Interviewer: Which surface of the target does this nanobody cover?

Designer: The target is copper resistance protein CopC from a Betaproteobacteria bacterium. The nanobody covers its N-terminal loop, the following strand and neighbouring strand residues, and the C-terminal tip.

Interviewer: Here is the target sequence: MNSTVLPGELEIRLDFNSRIDQKRSRLSLQRPDGGEVAVALAPGGASGVLAGRAQVAGEGRWKLRWQVLSLDGHITRGEVSFSVRDGARAR

And the starting nanobody: DVQLQESGGGLVQAGGSLRLSCAASGSLLDADIVGWWRQAPGKEREFVARIVNNVGRQLADSVKGRFTISIDSAENTLALQMNRLKPEDTAVYYCFAHRGRDYWGQGTQVTVSS

In silico complex, binder last:
Amino acid sequence: MNSTVLPGELEIRLDFNSRIDQKRSRLSLQRPDGGEVAVALAPGGASGVLAGRAQVAGEGRWKLRWQVLSLDGHITRGEVSFSVRDGARAR
Amino acid sequence: DVQLQESGGGLVQAGGSLRLSCAASGSLLDADIVGWWRQAPGKEREFVARIVNNVGRQLADSVKGRFTISIDSAENTLALQMNRLKPEDTAVYYCFAHRGRDYWGQGTQVTVSS
């Protein structure tokens, strides 16, 4: 996937089909250099929503990763990638 | 191929609200980027809001806190809720999607009077 974003604040929202344990779920970003940064979860969201905010600053390929614990105890992991580019070159 | 058609534009007083809608012929959830751009008279087209891979949202600084972007997956429509409108929001608003290539709608006029 070649999605392109501007440097700056990214609002993250994941919608799941089932109720989740937001306190035991995690969001993180992988920077282009491979380093990972935990994303603080927004409190009090709807029971199927995992949300947060993060700063994406460096140009290159980033990954958003999540680990979601459903209320029935199942763990689901996922990721998506996107590119960060200068504002003149971003879509 | 994706066809995009905007609706919901019009004339509104400053402080008011409008909701723009964009109907799409292909799945918006499959697009890498869906969003709204606008062009005021005599200005370059500028970014307003986007959804990235159906998980990330970015808004231009000038509209943060006033505009909300969303997808209605059941209706396959992209929406822009615009609150506390200002005269400087006056522009033609374009729906945009990137899925292998760029797709643009025809635009819908939003005019905010003082």

What kind of evidence do we have?

Designer: Structures and binding effects alike are computed, and nothing is measured. Numbering is sequential along each chain, without an antibody scheme. Each mutant is compared with its parent, the best design so far.

Interviewer: What happens with Q to I at binder position 58, plus D to M at 102?

Designer: Q58, in CDR2, rests against target V5 and L10 and hydrogen bonds to the L6 backbone. D102, in CDR3, forms a salt bridge with target R91. The pair is predicted to weaken binding greatly. No reliable pose emerges, so lost polar contacts are only a possible explanation.

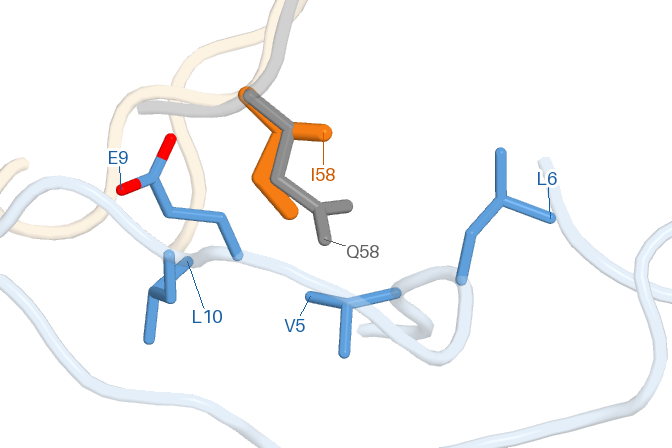
Q to I at 58, overlaid on the parent's pose near target V5, L6, E9 and L10, with the old side chain gray, the new orange and target residues blue. Only one of the repeated predictions is pictured each time, with dashes for its possible hydrogen bonds; only those that persist from model to model count as bonds in the text.

Interviewer: And D to W at position 102 alone?

Designer: Replacing the salt bridge partner of target R91 is predicted to weaken binding. The mutant's placement is uncertain, but the missing negative charge probably matters.

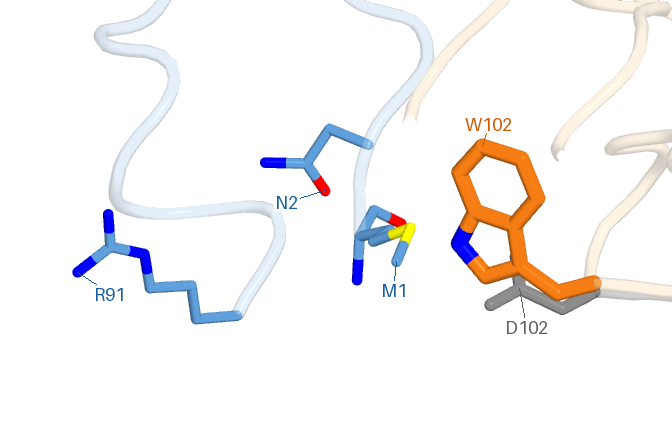
D to W at 102, with target M1, N2 and R91.

Interviewer: What about G to L at position 56?

Designer: This CDR2 glycine only grazes target L10 and E11. The mutation is predicted to strengthen binding, and it carries forward. Leucine settles against target L10 and F82, probably burying hydrophobic surface that glycine leaves open, although binder D32 and I33 lose contacts with target S3.

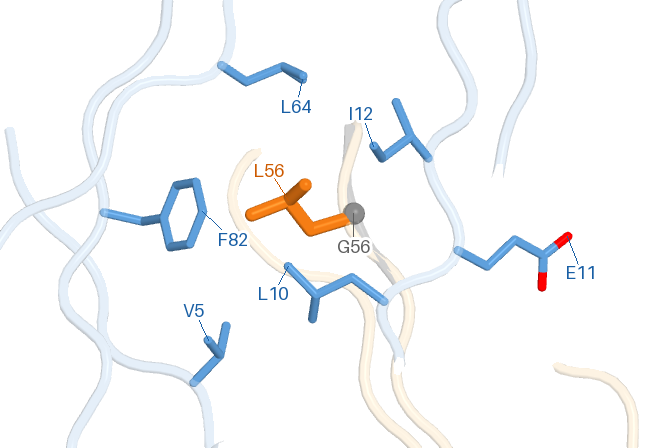
G to L at 56, with target L10, E11 and F82.

Interviewer: How does Q to W at position 58 fare?

Designer: The parent's glutamine still touches target V5 and L10 and bonds to the L6 backbone. Predicted binding weakens sharply, with no dependable pose. Tryptophan may be too bulky, and unable to reproduce that hydrogen bond.

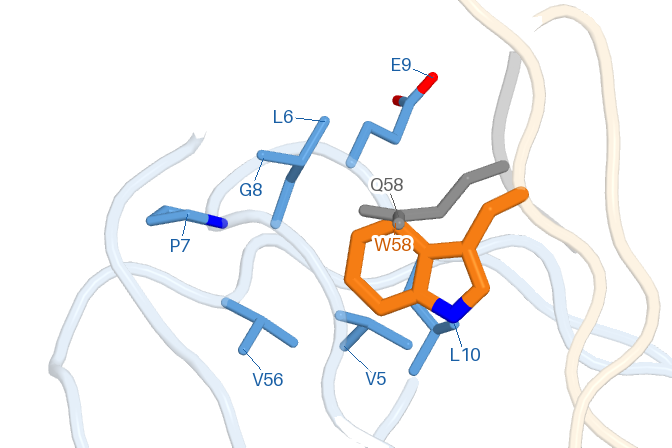
Q to W at 58, with target V5, L6, E9 and L10.

Interviewer: Take H to V at position 98 with D to W at 102.

Designer: H98 brushes target R91, while D102 pairs with its charge. This mutant is expected to weaken binding. V98 has no lasting contact, and W102 lies against R91, which loses its packing with binder I33 and F96. An aromatic ring seems a poor substitute for the salt bridge.

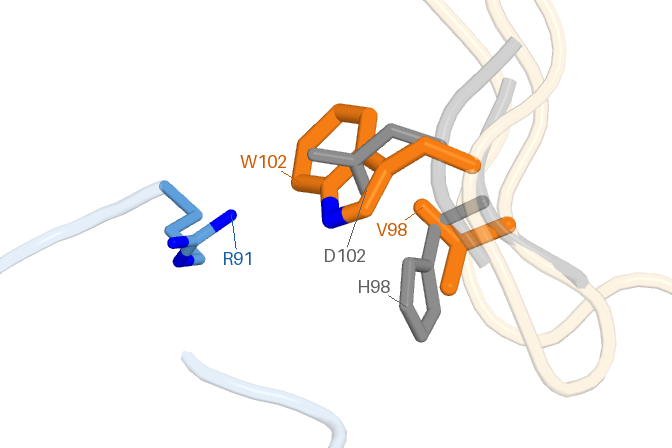
H to V at 98 and D to W at 102, with target R91.

Interviewer: What of V to S at position 52 and N to G at 53?

Designer: In CDR2, V52 touches target S3 and V5. N53 touches target V80 and hydrogen bonds to S3 and the S81 backbone. Together the mutations are predicted to strengthen binding, and both stay. Binder S52 and R50 now bond to the target's T4 backbone, G53 makes a backbone hydrogen bond to S3, and L56 reaches V5. Smaller residues may let the two loops fit more closely, though neither mutation can be credited alone.

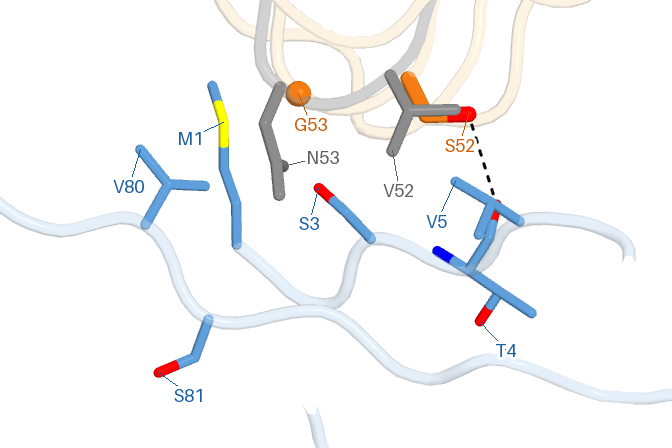
V to S at 52 and N to G at 53, with target S3, T4, V5, V80 and S81.

Interviewer: And G to S at position 53 with L to D at 56?

Designer: G53 has that bond to target S3, and L56 sits among target V5, L10 and F82. The prediction is much weaker binding, without a trustworthy pose. Burying a charge in a hydrophobic patch is a likely cause, but serine could contribute.

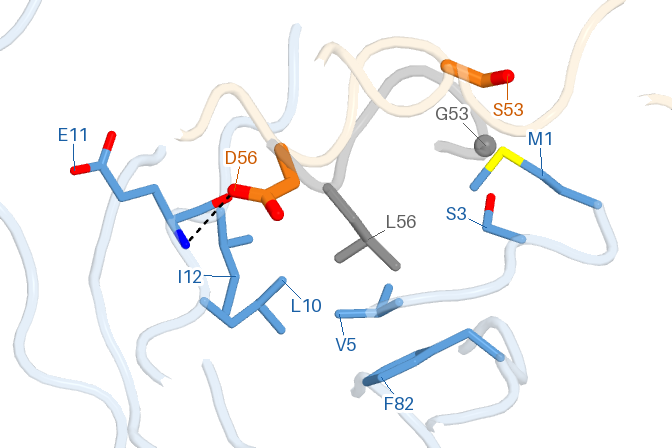
G to S at 53 and L to D at 56, with target S3, V5, L10 and F82.

Interviewer: What follows from A to F at position 31 and S to T at 52?

Designer: A31, in CDR1, hardly reaches target M1, and S52 bonds to the T4 backbone. These mutations are predicted to weaken binding. F31 finds no stable partner, and T52 trades the hydrogen bond for packing against target S3 and V5. Binder G53 loses its S3 bond and Q58 its V5 contact. Threonine's branched side chain may crowd the loop, as valine perhaps does.

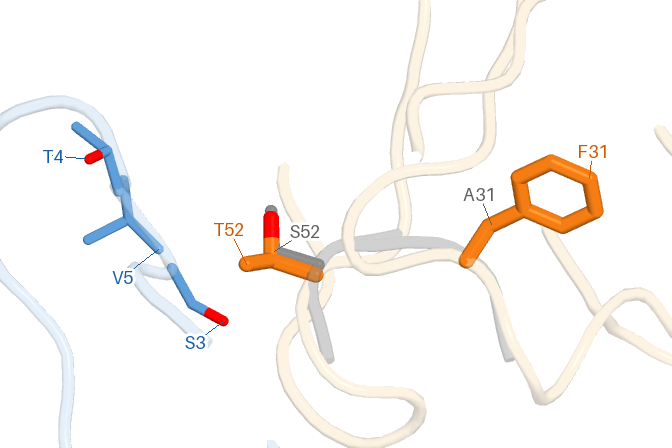
A to F at 31 and S to T at 52, with target S3, T4 and V5.

Interviewer: How about I to Q at position 33 with D to W at 102?

Designer: Both parent residues engage target R91, I33 by packing and D102 by charge. Computed binding weakens substantially. Q33 only skims target T4, while W102 touches A90 and R91 and bonds to the R91 backbone. Binder D32 and W37 gain contacts with target N2 and R89, but R50 loses its bond to R91 and H98 its packing there. The gains apparently cannot replace the original grip on that arginine.

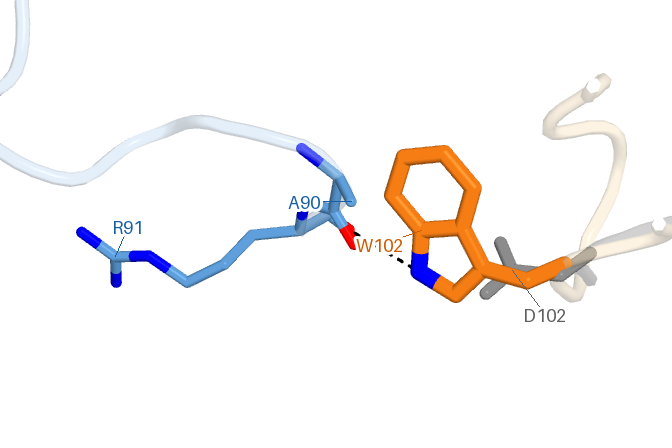
D to W at 102, with target A90 and R91.

Interviewer: And V to T at position 55 with H to I at 98?

Designer: V55 pairs backbone to backbone with target R13 and touches L14. In this parent, H98 hydrogen bonds to and lies against target R91. A large weakening of binding is predicted. T55 keeps the backbone bond but loses L14, and I98 merely brushes target R89. Binder S52 gains a bond to target S3 and R50 reaches L6, but R50 loses its bonds to T4 and R91, and I33 leaves R91. Either mutation could be responsible.

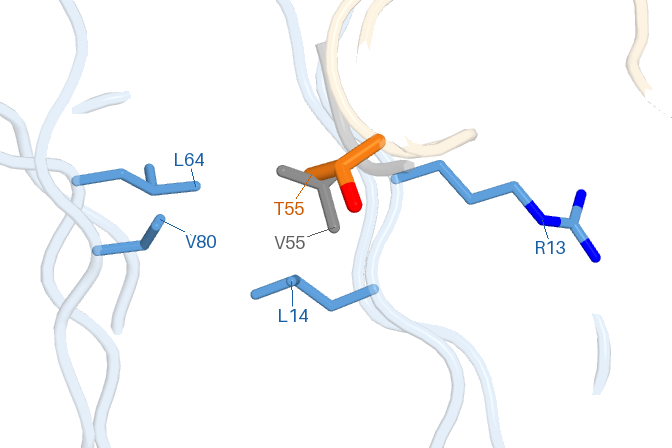
V to T at 55, with target R13, L14, L64 and V80.

Interviewer: What do I to V at position 33 and G to D at 100 do?

Designer: I33 leans on target R91, while G100, in CDR3, has no persistent contact. This combination is predicted to strengthen binding and becomes the parent. V33 scarcely meets target T4, and D100 has no steady partner. Binder D32 gains packing with target N2 and R50 a bond to T4, while Q58 loses V5. The benefit may be indirect, since the mutated residues' own contacts don't explain it.

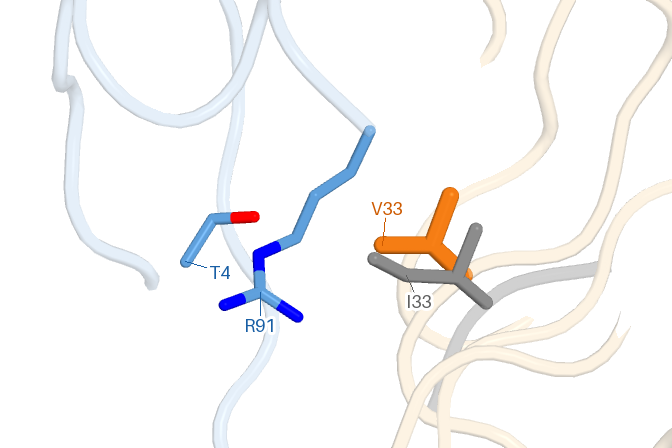
I to V at 33, with target T4 and R91.

Interviewer: Consider L to F at position 56 and Q to L at 58.

Designer: L56 contacts target V5, L10 and F82. Q58 now bonds to the target's L6 and E9 backbones and touches L6 and L10. Modelled binding is far weaker, and the pose is unresolved. Leucine cannot make glutamine's side-chain hydrogen bonds, which plausibly matters, and phenylalanine may overfill the patch.

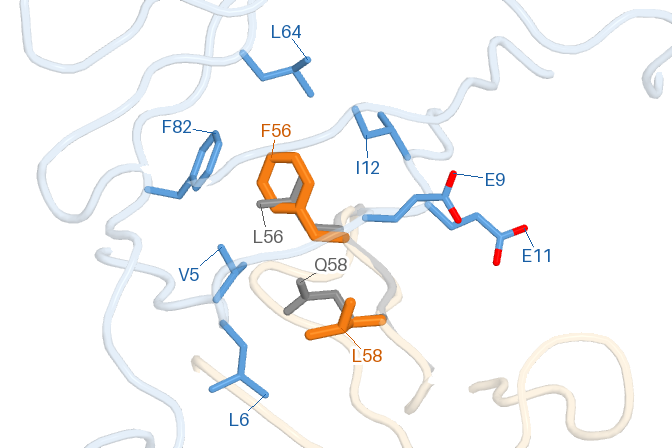
L to F at 56 and Q to L at 58, with target V5, L6, E9 and F82.

Interviewer: What about D to E at position 32 with F to V at 96?

Designer: D32 touches target N2 and bonds to its backbone, and F96 lies against target R91. The pair is predicted to weaken binding markedly. E32 only grazes N2 and S3, and V96 makes no lasting contact. Binder R50 loses a bond to target T4, though Q58 regains V5. The longer acid may fit poorly, and valine may be too short to reach.

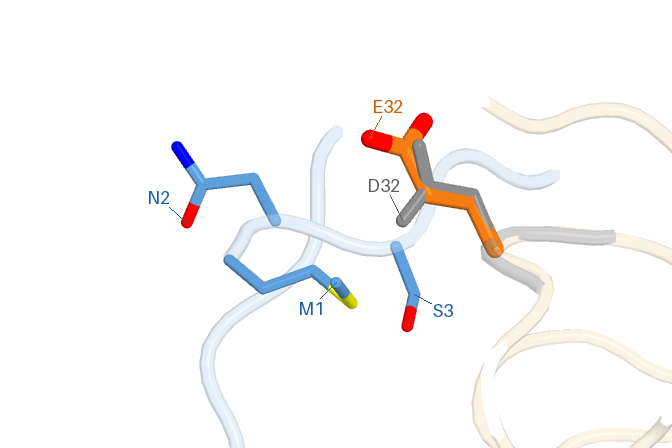
D to E at 32, with target M1, N2 and S3.

Interviewer: And H to K at position 98?

Designer: H98 has no stable target contact in this parent. Predicted binding is essentially unchanged, so the parent stays. Binder Q58 regains target V5, but lysine finds no partner either, which probably explains the indifference.

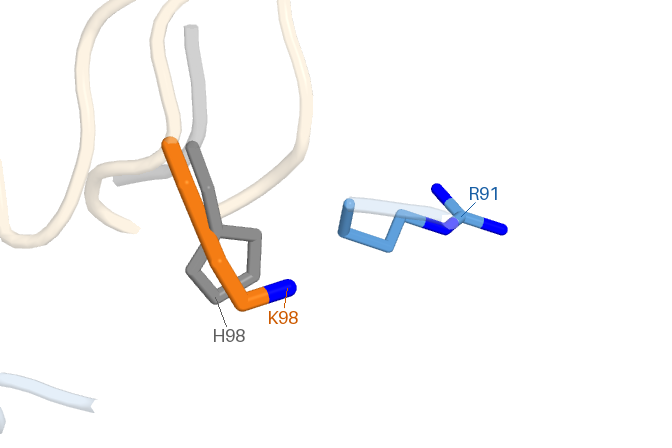
H to K at 98, with target R91.

Interviewer: How do A to F at position 31 and S to T at 52 behave in this parent?

Designer: A31 still just brushes target M1, and S52 bonds to the T4 backbone. Here they are predicted to weaken binding severely. F31 again lacks a partner, and T52 presses against target S3 and V5. Binder D32 loses its hold on target N2, and R50 a bond to T4, suggesting a disturbed fit along that loop.

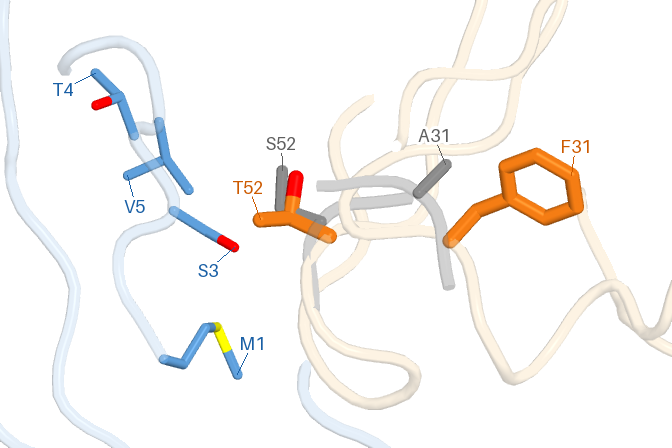
A to F at 31 and S to T at 52, with target M1, S3, T4 and V5.

Interviewer: What happens with N to P at position 54?

Designer: N54 makes only glancing contact with target M1 and R13. Proline is predicted to weaken binding greatly. It still skims R13, but binder D32 loses target N2 and framework F47 loses L6. Proline restricts the backbone and lacks an amide hydrogen, so it may reshape CDR2 and shift the binder.

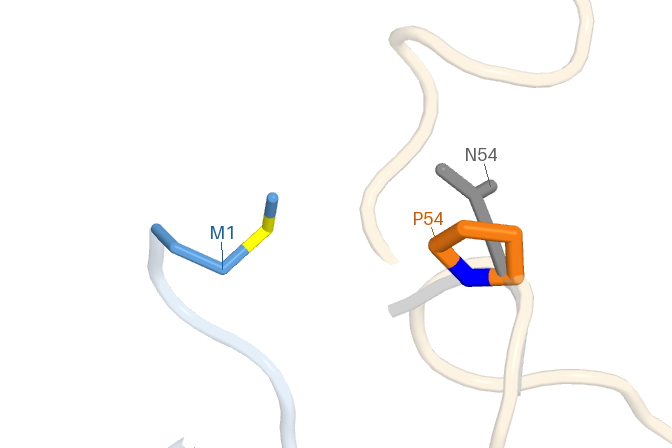
N to P at 54, with target M1.

Interviewer: Which design is best overall?

Designer: The one carrying I to V at 33, V to S at 52, N to G at 53, G to L at 56 and G to D at 100. Together these are predicted to strengthen binding greatly over the start, with a confidently modelled interface.

Its sequence is: DVQLQESGGGLVQAGGSLRLSCAASGSLLDADVVGWWRQAPGKEREFVARISGNVLRQLADSVKGRFTISIDSAENTLALQMNRLKPEDTAVYYCFAHRDRDYWGQGTQVTVSS

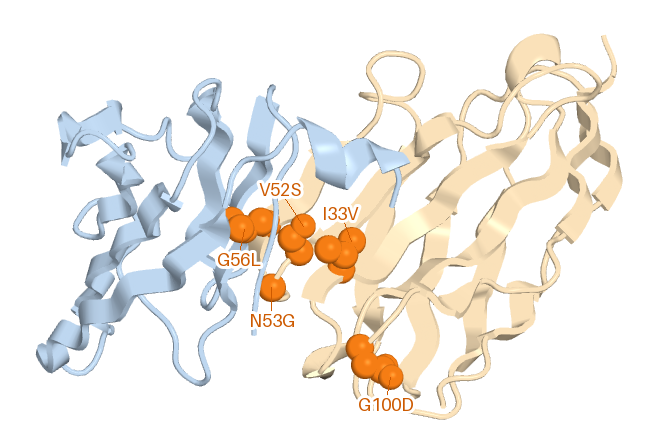
The whole final complex, with the target pale blue, the binder pale orange and side chains that differ from the start as orange spheres.

Interviewer: So what does this target want from a binder?

Designer: The predictions favor an interface built around CDR2. Binder V55 and R57 pair with the backbone of target R13 and E11, leucine at 56 covers target V5, L10 and F82, and glutamine at 58 bonds to the L6 and E9 backbones. Small residues at 52 and 53, with D32 and R50, hydrogen bond along target N2 to T4.

Target R91 is best met by aspartate at 102, with aromatic W37 and F96 alongside. In the framework, F47 covers target L6 and K64 forms a salt bridge with E9.

The predictions argue against proline at 54 and tryptophan at 58 or 102. On the less direct evidence of paired mutations, they also disfavor a charge or a ring at 56, threonine at 52, and aliphatic replacements for glutamine at 58.